Designing a nanobody against Piscirickettsia PhyH

The target is phytanoyl-CoA dioxygenase (PhyH) from Piscirickettsia.

Target sequence: MKIVSEIVQLETAGWLIIKDLLSQDEVDLCRKLIDQCEVAYQPWQAYRQPGVFHHLPLVDYRFLRVLERLADSKILNDYFDHNNFILNSFGGAVNNKTMDKNSYLKEIHRDVNYYIKNYPLMMNVLIMLDPFSKVNGAIEILPGSHKVREKPSADEFNTNNIQVLSNAGDVLFFNSYVWHRAGISETLDKRRALTLTYTPSYFKPQADYSEIYINLPDDMKNEFYKAVLGKSSKIVKNLDEWYIDYEK

Starting nanobody, numbered sequentially along the chain: EVKLVESGGGLVQPGGSLRLSCAASGRISGIKVMGWYRQTPGKQRDLVAGIFPLNATAYGDSVKGRFTISRDNTKNTVYLQMNSLKPEDTAVYYCAAGKRGMLYEDDYDYWGQGTQVTVSS

Co-folded model of the target and the binder:
């Protein structure tokens, strides 16, 4: 069965891709929203990498609608062994030939500093908003490297990496222990992606997305968004919240 | 242009062992995953085992703990050690190799012709 093979792929190689998980309409909306981010992030221009935008839902809640498509795949539920998990971060990356210079993303790295063998600490999700190709610097990953504490040598990575070639609407899931890097873009054309991470609900997320939940449209005020945005696992600030308001 | 040649199949009693070999030749430098699949008459091919760079290995549920995949890069050969064989393991076993590093049957670029394994008393 295909879902069984996807789970085995993820466990063994540390990555998998699901084709056409987002519809063209969903891709087009996300393209429009991320294209506006250079203007929206101008107040922080001196403090950020060009083309990298952190915590997009704090700017526009409409980015959060992709979470429903990610949930449809069941990959996150299986990865976290059907335990509660929350959105830890939600960013965007726009790359081209001029944005590649001096990017930390081109160095071999992993997205967690802790290494706890066989523990589902974090899951990375990359949503392709444009085709990913050799020419535009598709992400390179080292299969199985999530099982190894040490950083691979450049030779090991260069010999055995997989460059993830894909189309807009495809979604890449990878274990956050996987060593990876951005490829080098040779084109001026944009290559856009959304970059998300998820953790068990016990972890303190990079951003408190639970505060956004209160202001979501009615069709997004449901148990799915309440859980994934960390509203159901909110940090208690006083005894009234613990004893009186616990079920909120 | 990669050629995969399986060997080592045959008849064995329940509880016995066999070792399959898959020799790869040609332009093998782009291969990122190799695996074993098996097919019984009237059924789909099932994943038996796969091997990735850094020797990360995967197994189908029905063979986990009994089968071991390994490789010898000096011979460009992948092995499947099959222990504690059961009649249910009777199948044609196919070696496969892929450039995209996925365990999905549709994503393999090269397949061997298969070798029969029969487990019967």
């Amino acid at each position: 069965m295909k879902i069984v093979s996807e789970i085995v792929q993820l466990e063994t190689a540390g990555w998998l891709i699901i084709k056409d998980l987002l519809s063209q309409d969903e891709v087009d909306l996300c393209r429009k929203l991320i294209d506006q981010c250079e203007v929206a992030y101008q107040p922080w221009q001196a403090y950020r990498q060009p083309g990298v935008f952190h915590h997009l839902p704090l700017v526009d809640y409409r980015f959060l609608r992709v979470l429903e498509r990610l949930a449809d795949s069941k990959i996150l539920n299986d990865y976290f062994d059907h335990n509660n998990f929350i959105l830890n971060s939600f960013g965007g990356a726009v790359n081209n030939k001029t944005m590649d210079k001096n990017s930390y993303l081109k160095e071999i790295h992993r997205d967690v500093n802790y290494y706890i063998k066989n523990y589902p600490l974090m899951m990375n999700v990359l949503i392709m908003l444009d085709p990913f190709s050799k020419v535009n610097g598709a992400i390179e990953i080292l299969p199985g490297s999530h099982k190894v504490r040490e950083k691979p040598s450049a030779d090991e990575f260069n010999t055995n990496n997989i460059q993830v070639l894909s189309n807009a609407g495809d979604v890449l899931f990878f274990n956050s222990y996987v060593w990876h890097r951005a490829g080098i873009s040779e084109t001026l054309d944009k290559r856009r992606a959304l970059t998300l991470t998820y953790t068990p609900s016990y972890f303190k997320p990079q951003a408190d997305y639970s505060e956004i939940y209160i202001n979501l449209p009615d069709d997004m005020k449901n148990e799915f968004y309440k859980a994934v945005l960390g509203k159901s696992s909110k940090i208690v600030k006083n005894l009234d919240e613990w004893y009186i308001d616990y079920e909120k | 242009e990669v050629k995969l040649v399986e060997s080592g199949g045959g008849l064995v009693q329940p509880g016995g062992s066999l070792r399959l070999s898959c020799a790869a030749s040609g332009r093998i430098s782009g291969i990122k995953v190799m695996g074993w699949y098996r097919q019984t008459p009237g059924k789909q091919r099932d994943l038996v085992a796969g091997i990735f760079p850094l020797n990360a290995t995967a197994y189908g549920d029905s063979v986990k703990g009994r089968f071991t995949i390994s490789r010898d890069n000096t011979k460009n050969t992948v092995y499947l050690q099959m222990n504690s064989l059961k009649p249910e393991d009777t199948a044609v076993y196919y070696c496969a190799a892929g450039k995209r590093g996925m365990l999905y049957e549709d994503d393999y670029d090269y397949w061997g012709q298969g070798t029969q394994v029969t487990v019967s008393s």

All structures and effects on binding described here come from computed models of the complex, not from measurements.

Variant 1. Pro53 in the nanobody's CDR2 rests against target Asn160. What does P53S do?

Prediction: Predicted binding is greatly reduced, and the starting design remains the template, the best design so far on which each variant is built. The nanobody can no longer be placed reliably on the target. Proline restricts the backbone, so the more flexible serine may loosen a loop shape that the interface needs.

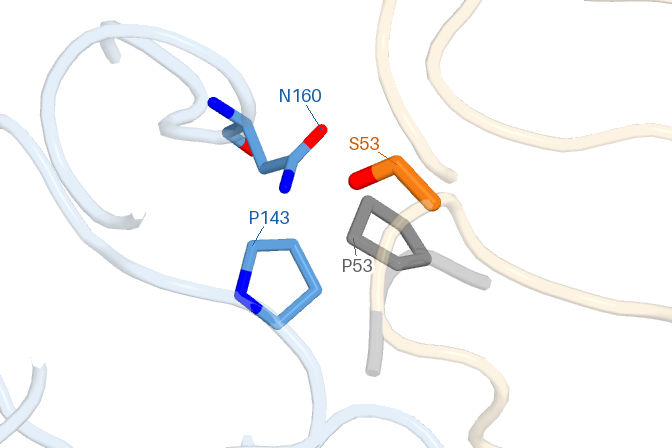
P53S laid onto the template's pose near target Pro143 and Asn160, with the old side chain gray, the new one orange and target residues blue. Only one of the repeated predictions is pictured each time, with dashes for its possible hydrogen bonds; a bond that most other predictions lack is treated as absent in the text.

Variant 2. Tyr104 in CDR3 lies against Ser5 and Glu6 on a target helix. How does Y104F, which removes its hydroxyl, affect binding?

Prediction: Predicted affinity rises, and Y104F enters the template. Phe104 keeps the old contacts and also reaches target Lys2, Gln9 and Leu16. The ring probably settles against this surface more easily without a polar hydroxyl to accommodate.

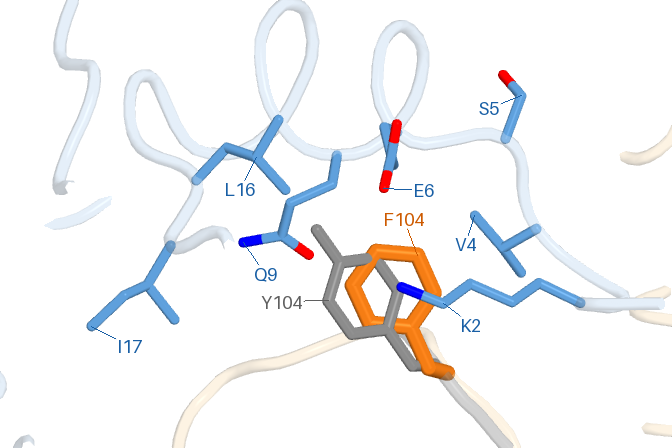
Y104F among target residues including Lys2, Ser5, Glu6, Gln9 and Leu16.

Variant 3. Arg100 in CDR3 only grazes target Trp15 and Ile162. What follows from R100Y?

Prediction: The change is computed to be strongly unfavorable and is dropped. No dependable binding arrangement emerges, which the faint contacts of arginine do not explain. One possibility is that a bulky ring here disturbs the conformation of CDR3.

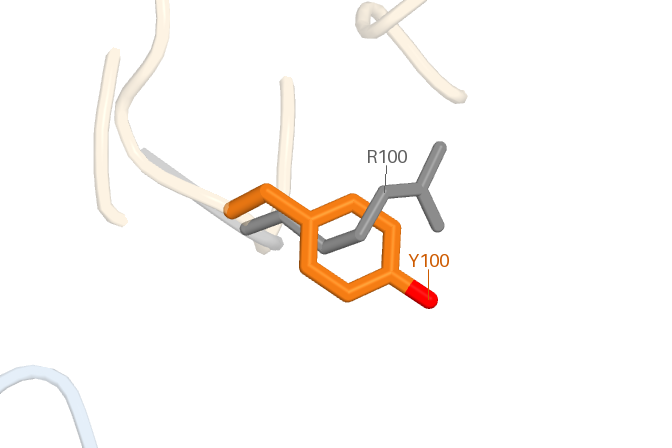
R100Y, with no target residue close enough to be drawn.

Variant 4. Leu103 in CDR3 touches target Val8, and its backbone forms a hydrogen bond with target Gln9. What is the effect of L103D?

Prediction: The modelled interface deteriorates severely, leaving the nanobody's position uncertain, so the template keeps Leu103. Aspartate would bring a charge beside the nonpolar Val8, where shedding its surrounding water is likely to be costly.

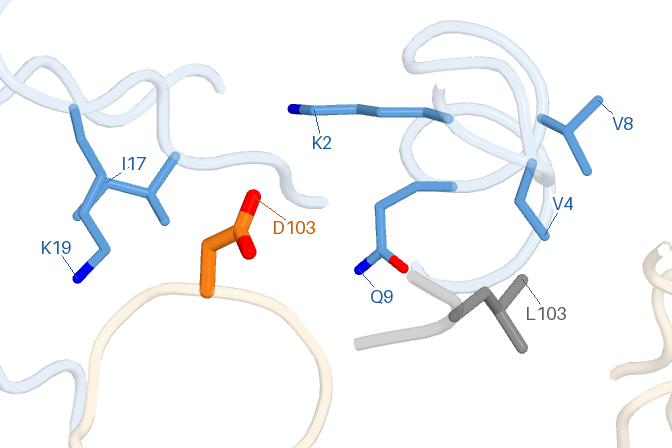
L103D laid onto the template's pose, with target residues including Val4, Val8 and Gln9.

Variant 5. Met102 in CDR3 leans on target Trp15, while Met34 in CDR1 and Glu105 in CDR3 have no consistent contact with the target. How does M34T/M102L/E105L fare?

Prediction: Predicted binding is improved, and all three changes are carried forward. Leu102 stays on Trp15 and also meets target Gln9, whereas Thr34 and Leu105 make no lasting contact. Branched leucine may fit beside the tryptophan better than flexible methionine, but the gain cannot be assigned to any one change.

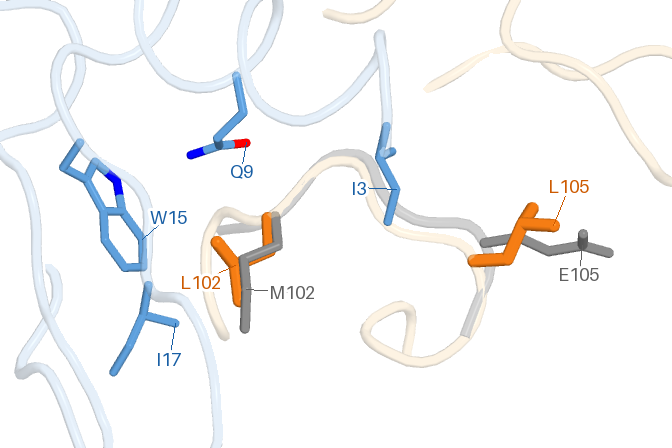
M102L and E105L with target Ile3, Gln9, Trp15 and Ile17.

Variant 6. Lys32 in CDR1 hydrogen-bonds to the backbone of target Thr159 and Asn161 and lies along Asn160 and Ile162. What happens with K32Y?

Prediction: Predicted affinity falls sharply, and Lys32 stays. The model finds no convincing placement for this variant. The lysine sits at the end of a target helix, where exposed backbone carbonyls generally welcome a positive amino group. A neutral, rigid tyrosine probably cannot reproduce that arrangement.

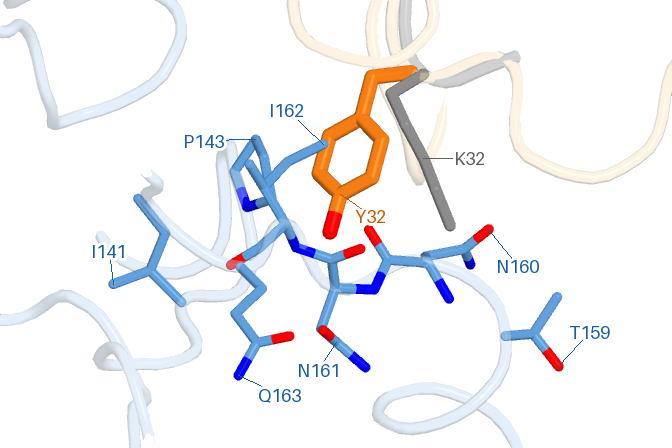
K32Y laid onto the template's pose, with target residues including Thr159, Asn160, Asn161 and Ile162.

Variant 7. Ala58 in CDR2 touches target Thr12. In CDR3, Arg100 brushes target Trp15 and Ile162, and the Gly101 backbone hydrogen-bonds to target Gln9. What does A58V/R100H/G101Y do?

Prediction: The combination is predicted to be highly deleterious and is discarded. It yields no trustworthy complex from which to read contacts. Replacing glycine with a large ring could distort the backbone that meets Gln9, although either of the other changes could also be responsible.

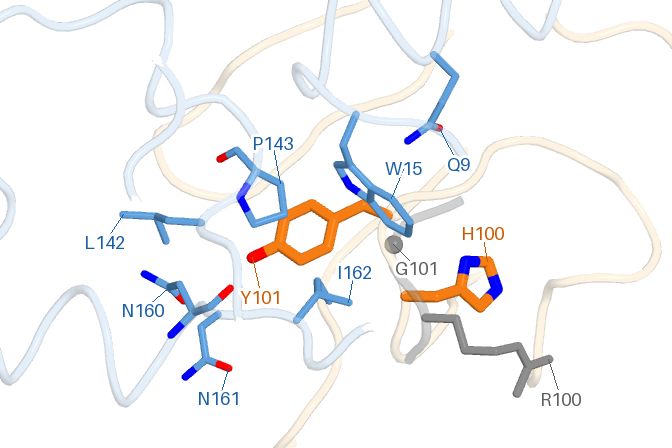
R100H and G101Y laid onto the template's pose, with target residues including Gln9, Trp15 and Ile162.

Variant 8. Ala56 in CDR2 sits against target Thr12, and Asp106 in CDR3 has no regular partner on the target. How does binding respond to A56N/D106E?

Prediction: The modelled interface improves, and this variant becomes the template. Asn56 lies against target Thr12 and Gly144 and hydrogen-bonds to the backbone of both, while Glu106 still lacks a partner. An amide bridging the target's helix and a neighboring loop is a plausible source of the gain, though A56N is not tested apart from D106E.

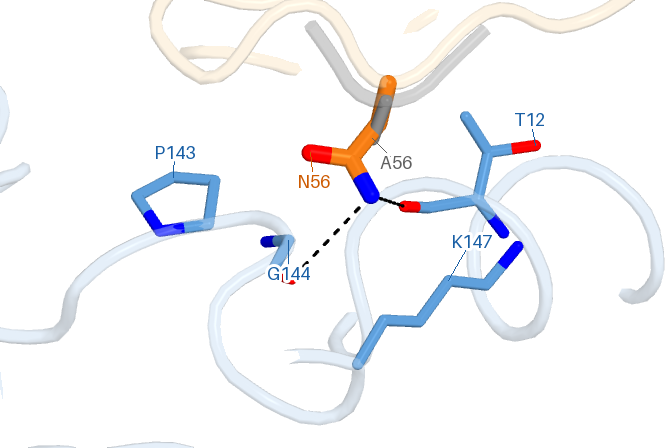
A56N with target Thr12, Pro143, Gly144 and Lys147.

Variant 9. In the template, Asp107 of CDR3 forms a salt bridge with target Lys19. What comes of lengthening the side chain with D107E?

Prediction: Predicted binding is reduced, so Asp107 is retained. Glu107 makes the same salt bridge, and the contacts therefore do not account for the loss. The longer, more mobile side chain may simply cost more to hold in place.

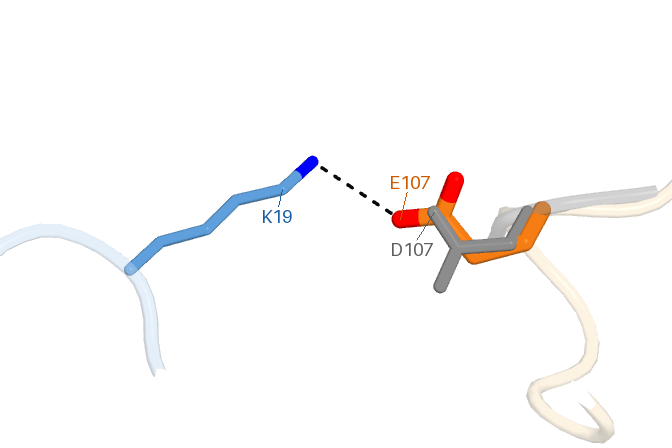
D107E with target Lys19.

Variant 10. In CDR2, Leu54 nestles against target Leu142, Ser145 and Glu156, and Ala58 meets target Thr12. The backbone of Leu103 in CDR3 hydrogen-bonds to target Gln9. What is the result of L54F/A58Y/L103I?

Prediction: There is a large fall in predicted affinity, and the template stands. All three positions keep their partners and add others on the target: Phe54 reaches Val148, Tyr58 reaches Val8, and Ile103 presses against Val4, Val8 and Gln9. Elsewhere, nanobody Phe104 gains target Leu16, while nanobody Leu102 loses Gln9. These mostly added contacts do not explain the result. The larger rings may shift the fit, and touching more of the target need not mean fitting it better.

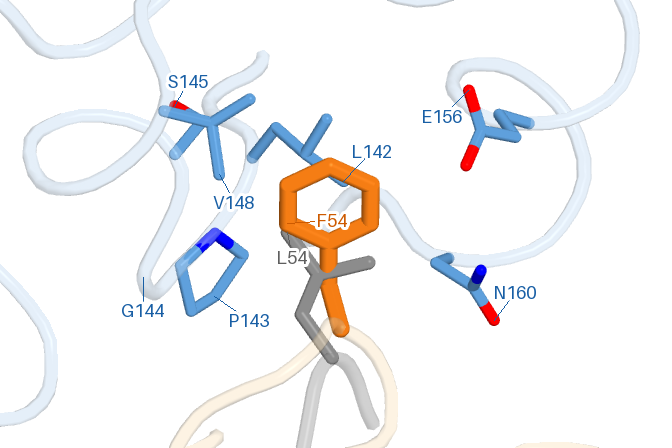
L54F with target residues including Leu142, Ser145, Val148 and Glu156.

Variant 11. Pro53 in CDR2 contacts target Asn160. In CDR3, Arg100 skims target Trp15 and Ile162, and Leu103 bonds through its backbone to target Gln9. How does P53A/R100Q/L103F compare with the template?

Prediction: This set is computed to be very unfavorable, gives no well-defined complex, and is not kept. Losing the proline's rigidity would be consistent with P53S, but positions 100 and 103 are also sensitive when changed alone, so the cause remains open.

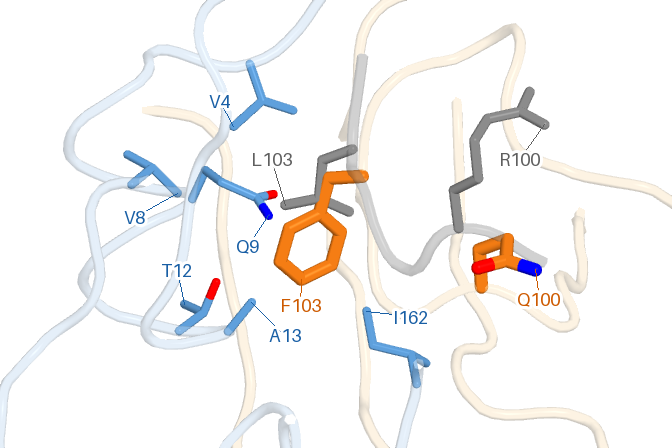
R100Q and L103F with target residues including Val8, Gln9, Thr12 and Ile162.

Variant 12. Along CDR2, Phe52 covers target Thr12 and Ala13, Pro53 meets target Asn160, and Leu54 contacts target Leu142, Ser145 and Glu156. What happens with F52T/P53E/L54S?

Prediction: Predicted binding is drastically reduced, with no reliable placement of the nanobody, and all three original residues stay. Making this nonpolar stretch polar and charged probably removes close packing along with the proline's constraint, though the individual effects cannot be separated.

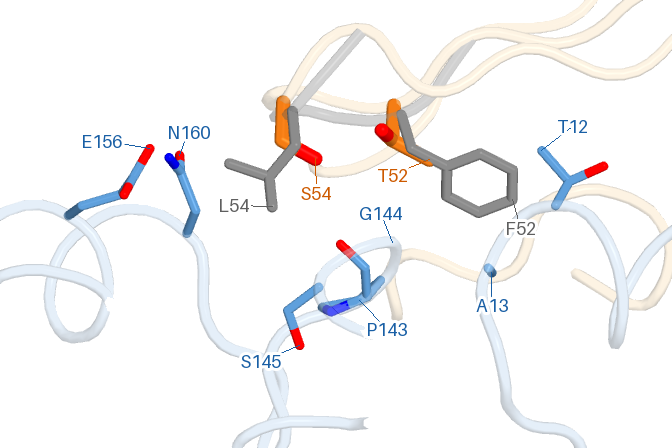
F52T and L54S laid onto the template's pose, with target residues including Thr12, Ala13, Ser145 and Glu156.

Variant 13. Leu54 in CDR2 lies between Leu142 and Ser145 of a target loop and Glu156 of a target helix. What does L54M do on its own?

Prediction: The change is predicted to be strongly deleterious, and the template keeps leucine. Met54 still touches Leu142 and Ser145 but loses Glu156. Hydrophobic character alone seems insufficient here, and leucine's branched shape may be what lets it fit both loop and helix.

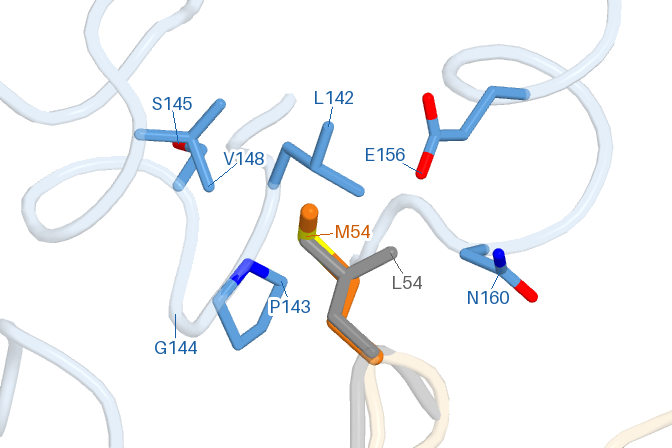
L54M with target residues including Leu142, Ser145 and Glu156.

Variant 14. Asn56 in CDR2 touches target Thr12 and Gly144 and hydrogen-bonds to their backbones. What is the effect of N56G?

Prediction: The modelled interface deteriorates greatly, and Asn56 is kept. The variant has no clear binding position. Glycine removes the bridging amide and makes the loop more flexible, and either effect could underlie the loss.

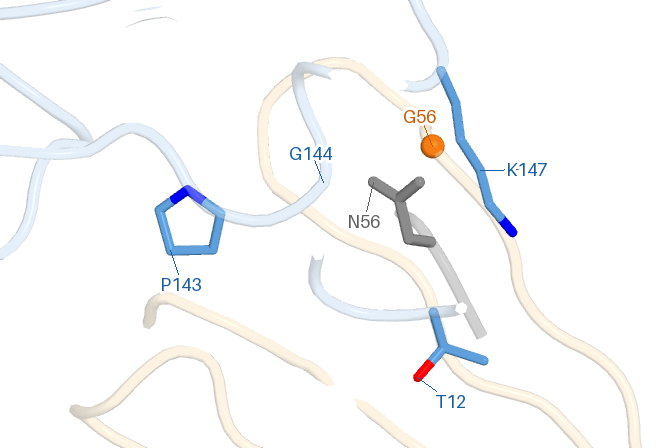
N56G with target Thr12, Pro143, Gly144 and Lys147.

Variant 15. In CDR3, Arg100 makes glancing contact with target Trp15 and Ile162, and Phe104 lies across target Ser5, Glu6 and Gln9. How does R100S/F104T fare?

Prediction: Predicted affinity falls, and neither change is adopted. Ser100 grazes the same residues as arginine, while Thr104 only brushes Ser5. Nanobody Asn56 loses its hydrogen bond to target Gly144, which nanobody Leu54 now touches, and nanobody Leu102 trades target Gln9 for Ile17. Losing the ring against the helix is a likely contributor, although R100S may share the responsibility.

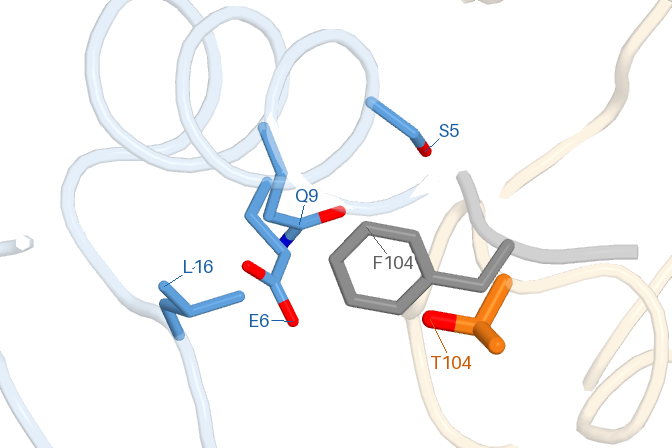
F104T with target Ser5, Glu6, Gln9 and Leu16.

The best design overall is variant 8, which carries M34T/A56N/M102L/Y104F/E105L/D106E. Its predicted binding is greatly improved over the start, and its interface is modelled with moderate confidence.

Final sequence: EVKLVESGGGLVQPGGSLRLSCAASGRISGIKVTGWYRQTPGKQRDLVAGIFPLNNTAYGDSVKGRFTISRDNTKNTVYLQMNSLKPEDTAVYYCAAGKRGLLFLEDYDYWGQGTQVTVSS

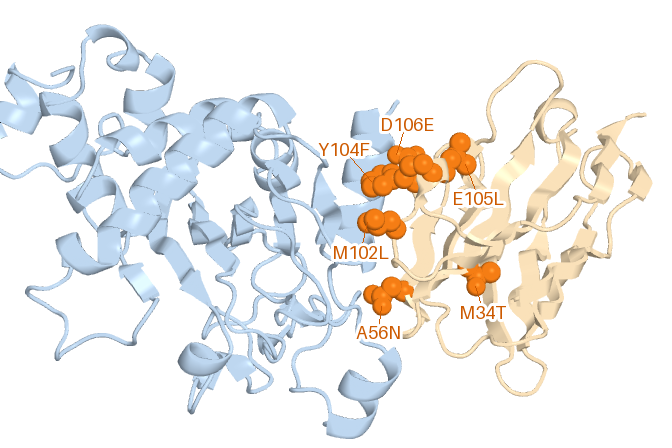
The whole final complex, with the target pale blue, the nanobody pale orange and side chains that differ from the start shown as orange spheres.

For this target, the predictions favor a binder that combines closely fitted nonpolar side chains with hydrogen bonds to the target's backbone. In CDR1 and CDR2, those bonds come from the amino group of Lys32, directed at target Thr159 and Asn161, and the amide of Asn56, spanning target Thr12 and Gly144. The favored CDR2 also has a rigid Pro53 against target Asn160 and a branched Leu54 against target Leu142, Ser145 and Glu156. Aromatic Phe52 and small Ala58 cover target Thr12, though neither is varied alone.

In CDR3, the predictions favor keeping the backbones of Gly101 and Leu103 bonded to target Gln9, with nonpolar Leu102 on target Trp15, a plain phenyl ring at 104 along the target helix, and the short acid Asp107 paired with target Lys19. They weigh against tyrosine at nanobody positions 32 or 100, a polar stretch at 52 to 54, glycine at 56, a negative charge at 103, and enlarging several interface residues at once. Even conservative changes such as L54M and D107E reduce predicted binding, which suggests that side-chain shape and length matter here alongside chemical class.